The target was a response regulator transcription factor from Streptomyces, possibly a single domain of it.

Target sequence: MRAGGSKTEQRDSLDGASPPGLKMLTEREREVLLLLADGPDNRTLARDLGIAERTVRAHLASINHKLGVQSRLQAGLLAVRHRMELSPE

Starting nanobody binder, numbered sequentially along its chain: QVQLVESGGGLVQPGGSLRLSCAASGFTLSDALVSWVRQAPGEGFEWVSSIYEDVVLPDGDSAKGRFTTSRDDAKNTLYLQMSNLQPEDTGVYYCATYRELPGGGASDSWGQGTQVTVSS

Computed backbone of the complex, before any changes:
């Protein structure tokens, strides 16, 4: 991540390349991102992960920041694209 | 506009403590994801911790258990309390924010950083 950047200087996108932020995700964030590939709502994520919905929102915000994406939809599309890379197997 | 100003860095001996502050203006910290991110000399960025909607998300294995992140909403200020500092904690510590914008898109902002040096 570059110091002094703005919202218009994002370099990673859904264009195909694996974003460098994938390596910066915590184990919990990888779990959340992998689940996003199936399109769940926050209530479902919270139930599956055994955490509060506000904690799900915090993880999603952190994921979006680290991946350089602007929405849950964009994060989910990355999760689909990189599902093999994200899976524990 | 949006401004993040870190302070509290300095030179400390191993085992010492520091409290970093990040004063925010132009937005309300409690409305955003706010993170401490550090960069050691010659290395990439490492997320230290984040806070969003009063949920603190710890990051980084090397800081585990030694650093505490908090937010003072009345002062619109984020803190990082660091204890038992070691030479490997040396680096520039940045405050960074991420906000989803109405109508789509997102904004992120970074402070200029504060230097922490732990010297034996």
């Amino acid at each position: 991540m570059r110091a002094g950047g703005s919202k218009t200087e994002q370099r990673d996108s859904l264009d195909g390349a694996s974003p460098p932020g994938l390596k910066m995700l915590t184990e919990r964030e990888r779990e959340v991102l992998l689940l996003l590939a199936d399109g769940p709502d926050n209530r479902t994520l919270a139930r599956d992960l055994g955490i509060a919905e506000r904690t799900v929102r915090a993880h999603l915000a952190s994921i979006n920041h680290k991946l350089g994406v602007q929405s849950r939809l964009q994060a989910g599309l990355l999760a689909v694209r990189h599902r093999m890379e994200l899976s524990p197997e | 506009q949006v401004q993040l100003v870190e302070s509290g860095g300095g030179l400390v001996q191993p085992g010492g403590s520091l409290r970093l502050s990040c004063a925010a203006s132009g937005f309300t910290l409690s409305d955003a994801l706010v993170s401490w991110v550090r960069q050691a000399p010659g290395e990439g960025f490492e997320w230290v911790s984040s806070i969003y909607e009063d949920v603190v998300l710890p990051d980084g294995d090397s800081a585990k258990g030694r650093f505490t992140t908090s937010r003072d909403d009345a002062k619109n200020t984020l803190y990082l309390q660091m204890s038992n500092l070691q030479p490997e904690d040396t680096g520039v510590y940045y405050c960074a924010t991420y906000r989803e914008l109405p109508g789509g898109g997102a904004s992120d902002s970074w402070g200029q950083g504060t230097q922490v040096t732990v010297s034996s």

Nothing was measured experimentally: all structures and binding effects were computational predictions.

The first trial made the replacements Leu33Val/Gly105Asn. The predicted verdict was a greatly impaired binder. In the binder's CDR1, Leu33 had rested against the target's helical Ala61, Ser62 and His65, while Gly105 in CDR3 had only grazed target Gln70. The shorter valine may have failed to reach the helix, but the variant had no reliable pose, and neither replacement was tested alone. The starting sequence remained the working design.

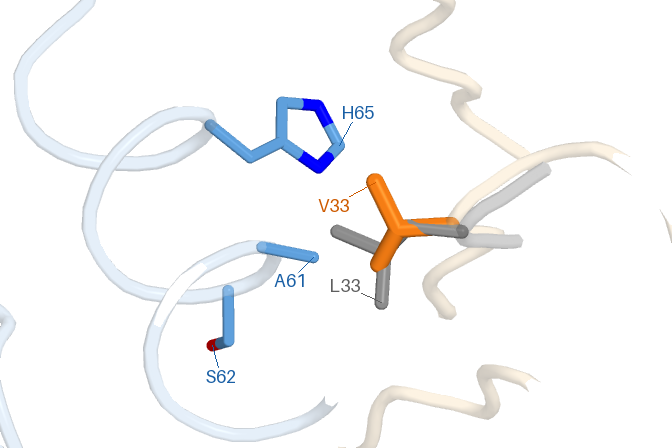
Leu33Val beside Ala61, Ser62 and His65, with the old side chain gray, the new one orange and target residues blue. These views use one predicted model apiece and draw its polar contacts as dashes; the text goes by what most predictions agree on, which may be fewer bonds.

The Asp59Leu/Tyr98Phe variant, modelled with the target, seemed a much weaker binder and could not be placed confidently. Asp59 in CDR2 had formed a salt bridge with target Lys66. Tyr98 in CDR3 had lain against target Asn64 and His65 and hydrogen-bonded to the backbone of Val69. The replacements removed a charge and a hydroxyl, and either loss could have mattered.

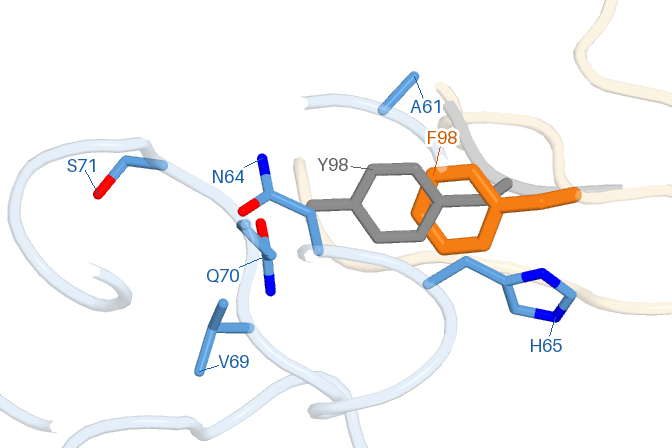
Tyr98Phe with target Ala61, Asn64, His65 and Val69.

With Tyr98Glu/Ser107Pro/Asp108Glu, the binder was predicted to bind far less avidly, and its position became uncertain. In CDR3, Ser107 had made no steady contact, and Asp108 had only brushed target Ser6 and His65. Losing the Tyr98 ring was a plausible cause, although proline could also have distorted the loop.

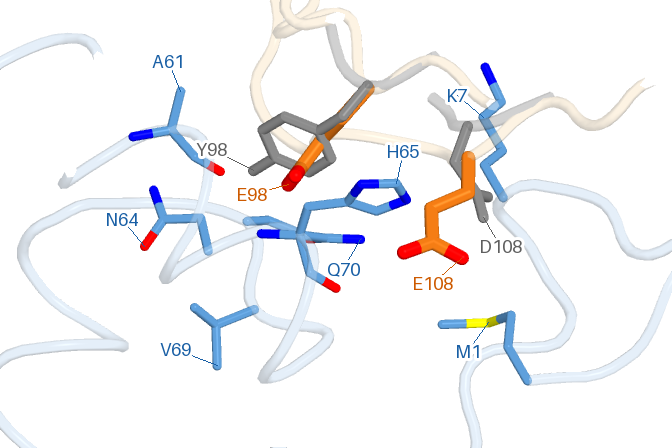
Tyr98Glu/Asp108Glu, overlaid on the earlier pose, near target Lys7, Asn64, His65 and Val69.

For Ala96Thr/Glu100Gln, the computed verdict was an improved binder, which became the working design. In CDR3, Ala96 had scarcely reached target His65, whereas the larger threonine settled against it. Gln100 gave up the glutamate's hydrogen bond to target Asn64 and merely skimmed Gln70, while binder Ala106 lost its packing against that same glutamine. Closer contact with His65 may have outweighed these losses, though the two replacements were not separated.

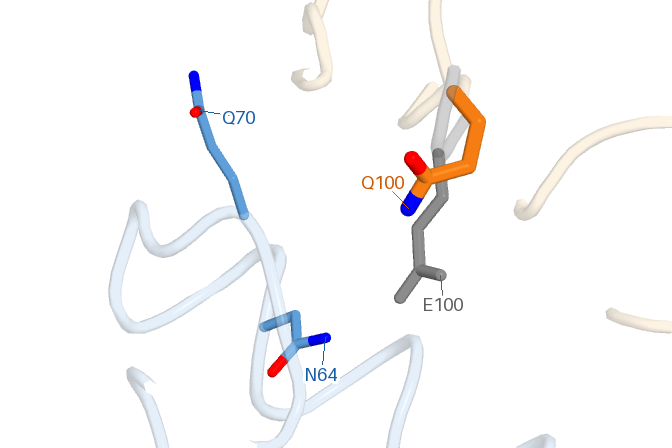
Glu100Gln with target Asn64 and Gln70.

Modelled in complex, Ser50Tyr/Leu57Met/Tyr98Leu appeared to be a far weaker binder, with no dependable pose. In CDR2, Ser50 had lightly touched target Ser62, and Leu57 had sat against target Ala58 and His59. A bulky tyrosine at 50 might have crowded the helix, methionine might have fitted less snugly at 57, and leucine at 98 offered neither a ring nor a side-chain hydrogen bond.

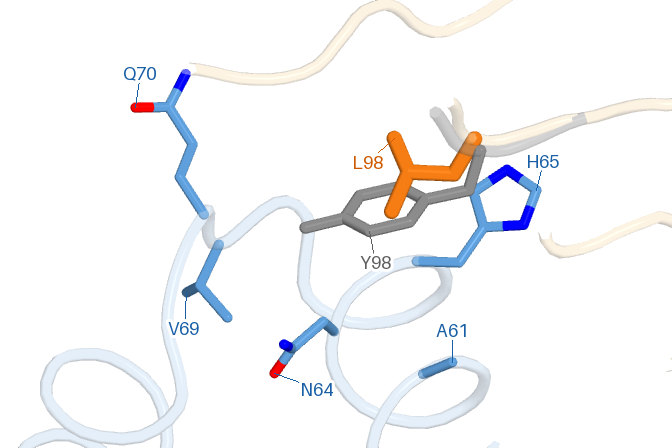
Tyr98Leu, overlaid on the earlier pose, with target Asn64, His65 and Val69.

With Tyr52Lys alone, the binder was expected to hold the target much less tightly, and no convincing complex emerged. Tyr52 in CDR2 had covered target Arg57, Ala58 and Ala61. Lysine probably suited this patch poorly because it brought a positive charge beside an arginine and two nonpolar alanines.

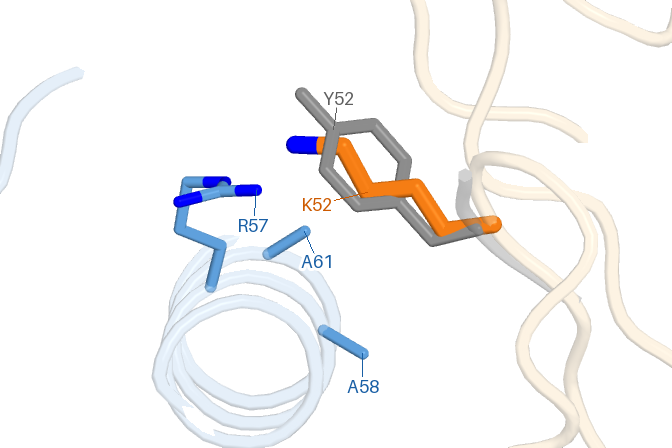
Tyr52Lys, overlaid on the earlier pose, with target Arg57, Ala58 and Ala61.

The next trial was Leu33Lys/Tyr52Asp, and the prediction was a severely impaired binder without a settled pose. Both original side chains had met the target helix around Ala61. Aspartate might in principle have paired with target Arg57, but burying charges against this largely uncharged stretch probably cost more than any pairing could return.

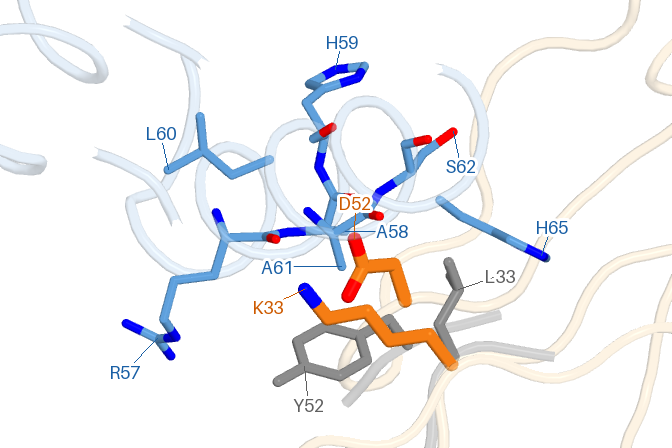
Leu33Lys/Tyr52Asp, overlaid on the earlier pose, with target Arg57, Ala58, Ala61, Ser62 and His65.

The modelled Asp59Asn/Tyr98Trp variant seemed about as good a binder as the working design and was not kept. Asn59 hydrogen-bonded to target Lys66 in place of the salt bridge, and no longer put a negative charge near target Glu29. Trp98 lay across target Ala61, Asn64 and His65 but lacked the hydrogen bond to Val69. Gains and losses may have balanced, with the broad ring standing in for tyrosine.

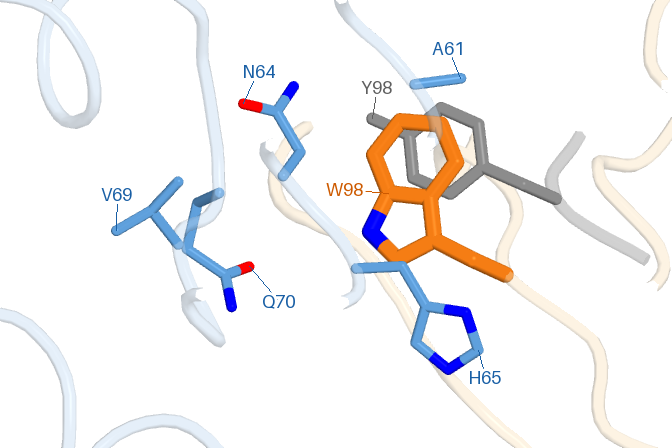
Tyr98Trp with target Ala61, Asn64, His65 and Val69.

With Leu57Glu/Asp59Ser/Tyr98Val, predicted binding fell sharply, and the binder could not be positioned reliably. Glutamate put a charge where leucine had met target Ala58 and His59, serine could not form a salt bridge with target Lys66, and valine was much smaller than the tyrosine it replaced. Any of these could have contributed.

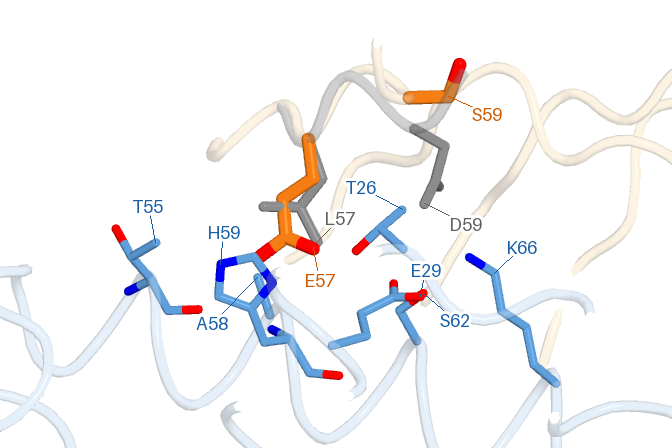
Leu57Glu/Asp59Ser, overlaid on the earlier pose, with target Glu29, Ala58, His59 and Lys66.

For Tyr52Met, the computed verdict was a better binder, and it became the working design. Methionine kept the contacts with target Ala58 and Ala61 but, in this model, not with Arg57. Elsewhere, binder Thr96 gained a hydrogen bond to target His65, Tyr98 reached target Ala61, and Leu33 drew away from His65. A flexible, nonpolar side chain may have fitted the alanines more comfortably and let the neighbouring loops settle.

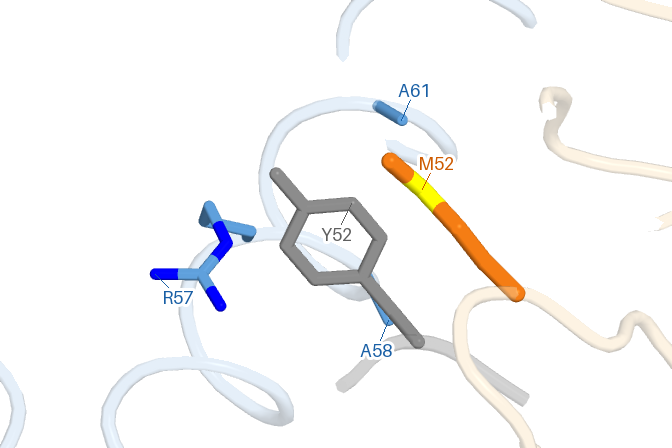
Tyr52Met with target Arg57, Ala58 and Ala61.

The Tyr98Lys variant, modelled with the target, looked a much weaker binder. Tyrosine had engaged target Ala61, Asn64, His65 and the Val69 backbone, whereas lysine retained only His65. Hydrogen bonds from binder Thr96 to His65 and from the binder's Ala106 backbone to target Gln70 also disappeared. This single replacement suggested that the ring both covered the target surface and supported other CDR3 contacts.

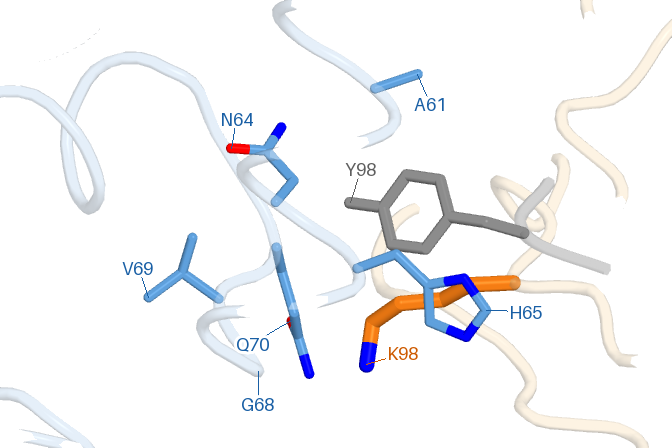
Tyr98Lys with target Ala61, Asn64, His65 and Val69.

With Thr97Glu/Tyr98Leu/Ala106Gly, the binder was predicted to bind far less well and had no trustworthy pose. Thr97 had only grazed target His65, and the Ala106 backbone had bonded to target Gln70. Removal of the ring at 98 was again a likely cause, though the added charge or a more flexible loop could have played a part.

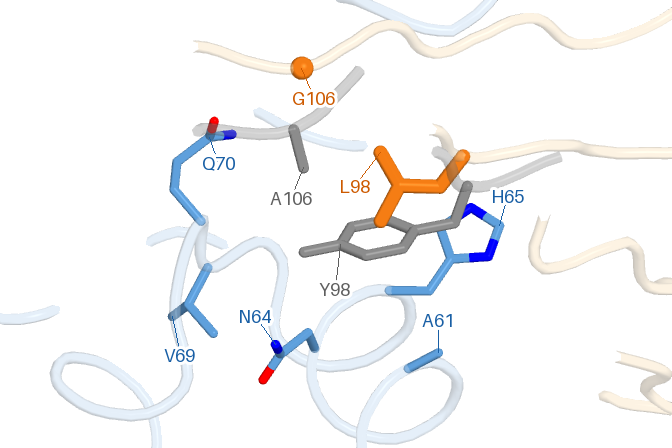
Tyr98Leu/Ala106Gly, overlaid on the earlier pose, with target Asn64, His65, Val69 and Gln70.

Next came Tyr98Phe/Ala106Asp, and the predicted verdict was a greatly impaired binder whose placement was uncertain. Phenylalanine kept the ring but lacked a hydroxyl to offer the target's Val69 backbone, while aspartate added a charge near target Gln70. A plain phenyl ring might have been insufficient, but phenylalanine was never tested alone.

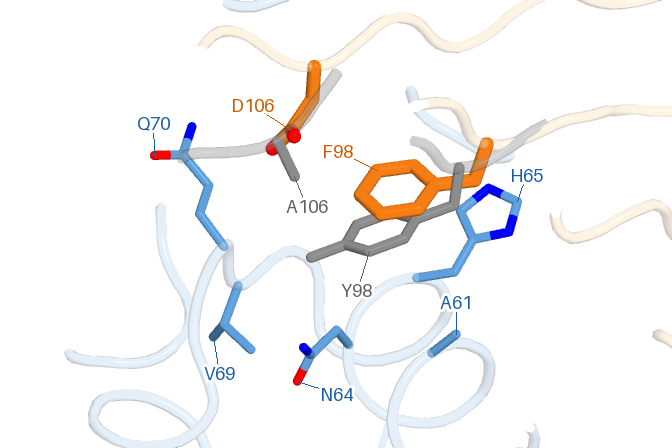
Tyr98Phe/Ala106Asp with target Asn64, His65, Val69 and Gln70.

In the model, Ser35Phe seemed to give a far weaker binder, with no well-defined complex. The small Ser35 of CDR1 had made only glancing contact with target His65. There was probably too little room for a phenyl ring, either at the interface or within the binder itself.

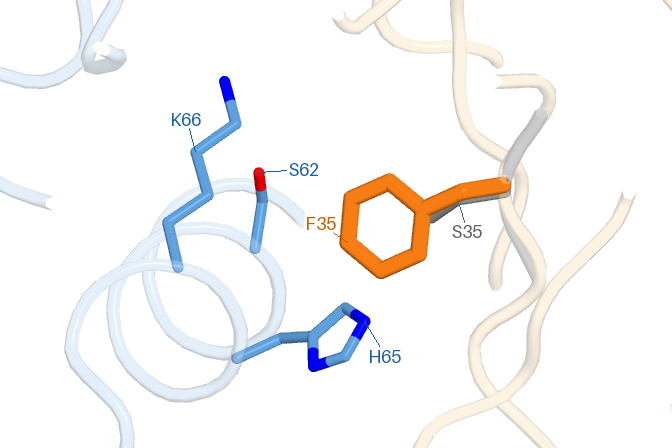
Ser35Phe with target Ser62, His65 and Lys66.

With Thr96Tyr, the binder was expected to bind much less avidly, and no reliable pose was found. Threonine had both pressed against target His65 and hydrogen-bonded to it. Since alanine had also been accommodated here, tyrosine most likely exceeded the available space.

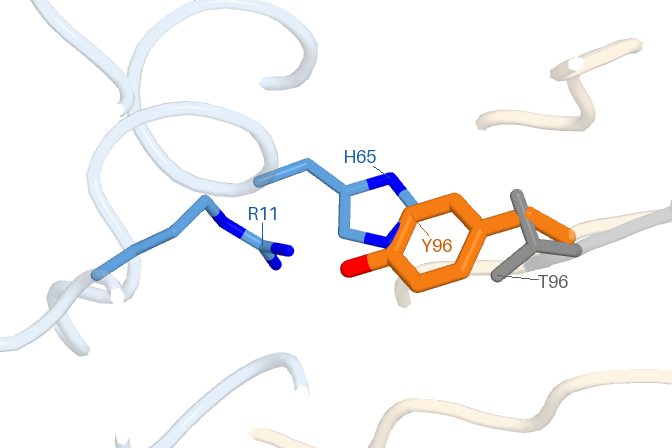
Thr96Tyr, overlaid on the earlier pose, with target Arg11 and His65.

For Met52Asp/Asp108Ser, the computed verdict was an impaired binder. Asp52 touched target Ala58 but no longer Ala61. In the working design, Asp108 had hydrogen-bonded to target Thr8 and leaned on His65, whereas serine only brushed target Lys7 and His65. Binder Val55 lost target Ala58 and Tyr98 lost Ala61, although binder Leu33 regained His65. Poorer coverage of the alanines was a reasonable explanation, without excluding an effect at 108.

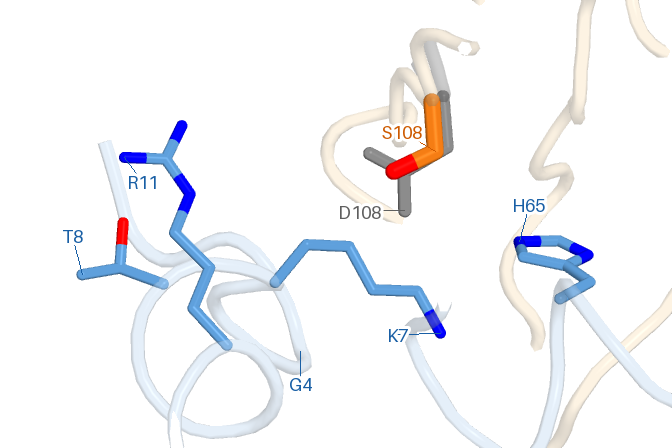
Asp108Ser with target Lys7, Thr8, Arg11 and His65.

The Leu57Thr variant, modelled in complex, was seemingly a much weaker binder. Leucine had fitted against target Ala58 and His59, which the shorter, more polar threonine hardly reached. The hydrogen bond from the binder's Ala106 backbone to target Gln70 was also lost. Leucine's reach and nonpolar shape appeared to matter greatly here.

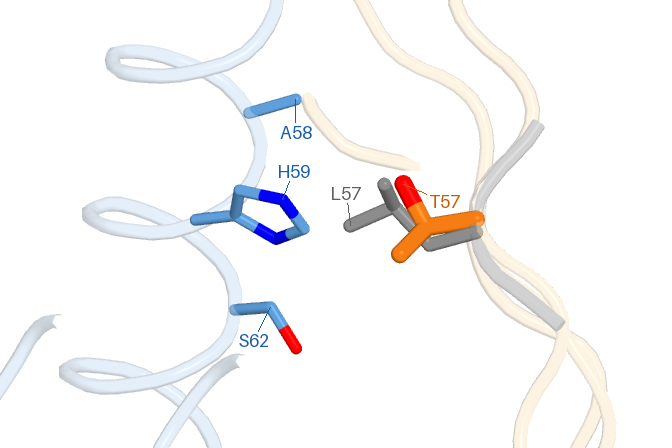
Leu57Thr with target Ala58, His59 and Ser62.

With Val34Ala/Val56Ile/Asp108Thr, the binder was predicted to bind more avidly, and all three replacements entered the working design. Binder positions 34 and 56 made no steady target contact before or after. Thr108 lost the hydrogen bond to target Thr8 and only skimmed His65, while binder Tyr98 gained a hydrogen bond to target Asn64. Contacts at the replaced positions did not explain the gain, which may have come from a shift in the loops.

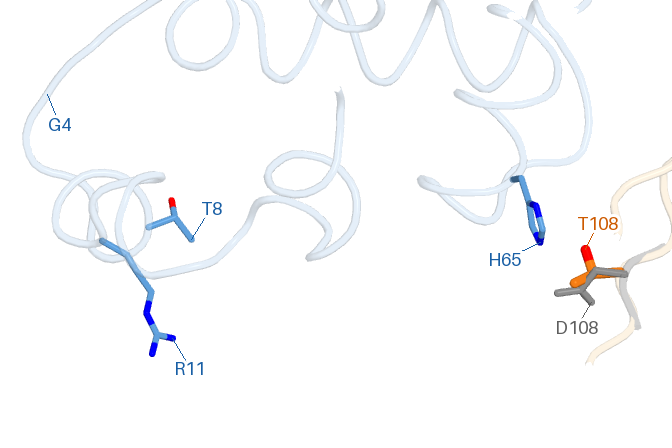
Asp108Thr with target Gly4, Thr8, Arg11 and His65.

For Ser35Thr/Leu57Phe/Tyr98Trp, the predicted verdict was a greatly impaired binder. Thr35, like serine, barely met target His65. Phe57 kept target Ala58 but exchanged His59 for Ser62. Trp98 preserved tyrosine's packing without its hydrogen bonds to target Asn64 and Val69. Binder Leu33 regained His65, while Asp59 moved away from target Glu29 and lost its salt bridge with Lys66. Because tryptophan had been tolerated earlier, a poor fit at 57 or the combined loss of polar contacts may have been responsible.

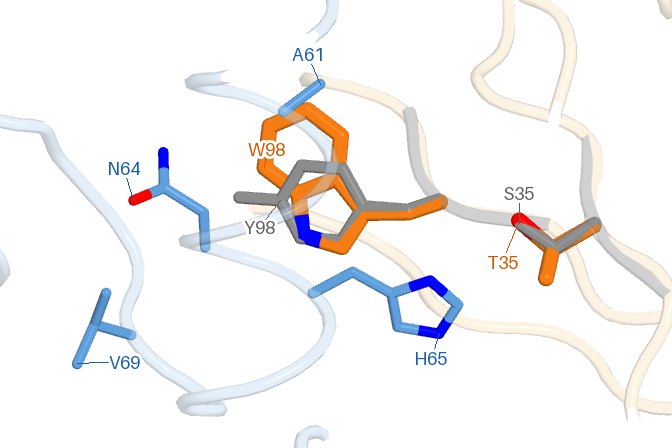
Tyr98Trp/Ser35Thr, with the old binder overlaid on the new pose, beside target Ala61, Asn64, His65 and Val69.

The best design overall carried Val34Ala/Tyr52Met/Val56Ile/Ala96Thr/Glu100Gln/Asp108Thr. It was predicted to be a far better binder than the starting nanobody, with a confidently modelled interface.

Final sequence: QVQLVESGGGLVQPGGSLRLSCAASGFTLSDALASWVRQAPGEGFEWVSSIMEDVILPDGDSAKGRFTTSRDDAKNTLYLQMSNLQPEDTGVYYCTTYRQLPGGGASTSWGQGTQVTVSS

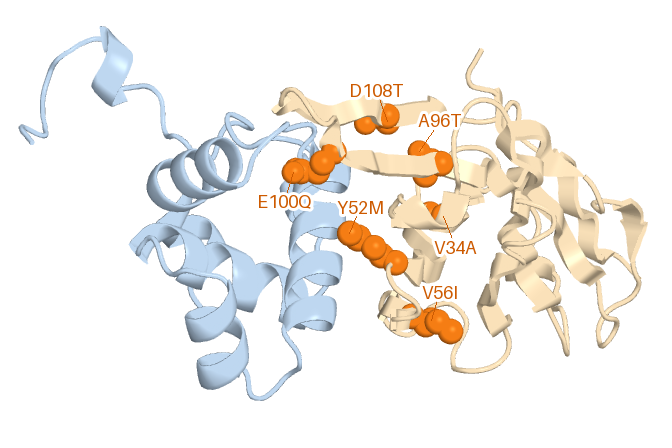
The whole final complex, with the target pale blue, the binder pale orange and side chains that differ from the start as orange spheres.

The predictions favored a binder that covered the target's helical surface from Arg54 to Lys66 with well-fitted, mostly nonpolar side chains. Binder Leu33 lay on target Ala61 and Ser62, Val55 on Arg54, Thr55 and Ala58, and Leu57 on Ala58 and His59. Methionine was preferred at binder position 52, where in the final model it met target Arg57 as well as both alanines. Framework Trp47 covered target Met24, His65 and Lys66, while binder Glu53 and Asp59 formed salt bridges with target Arg57 and Lys66, respectively. Trp47, Glu53 and Val55 were never varied, so their importance was inferred from contacts alone.

In CDR3, the predictions favored a small hydrogen-bonding residue at 96 against target His65, and at 98 a large aromatic, preferably tyrosine, which bonded to target Asn64 and the Val69 backbone. They disfavored charge at binder position 52, shortening Leu57 to threonine, bulky rings at 35 or 96, and every variant that lacked an aromatic ring at 98.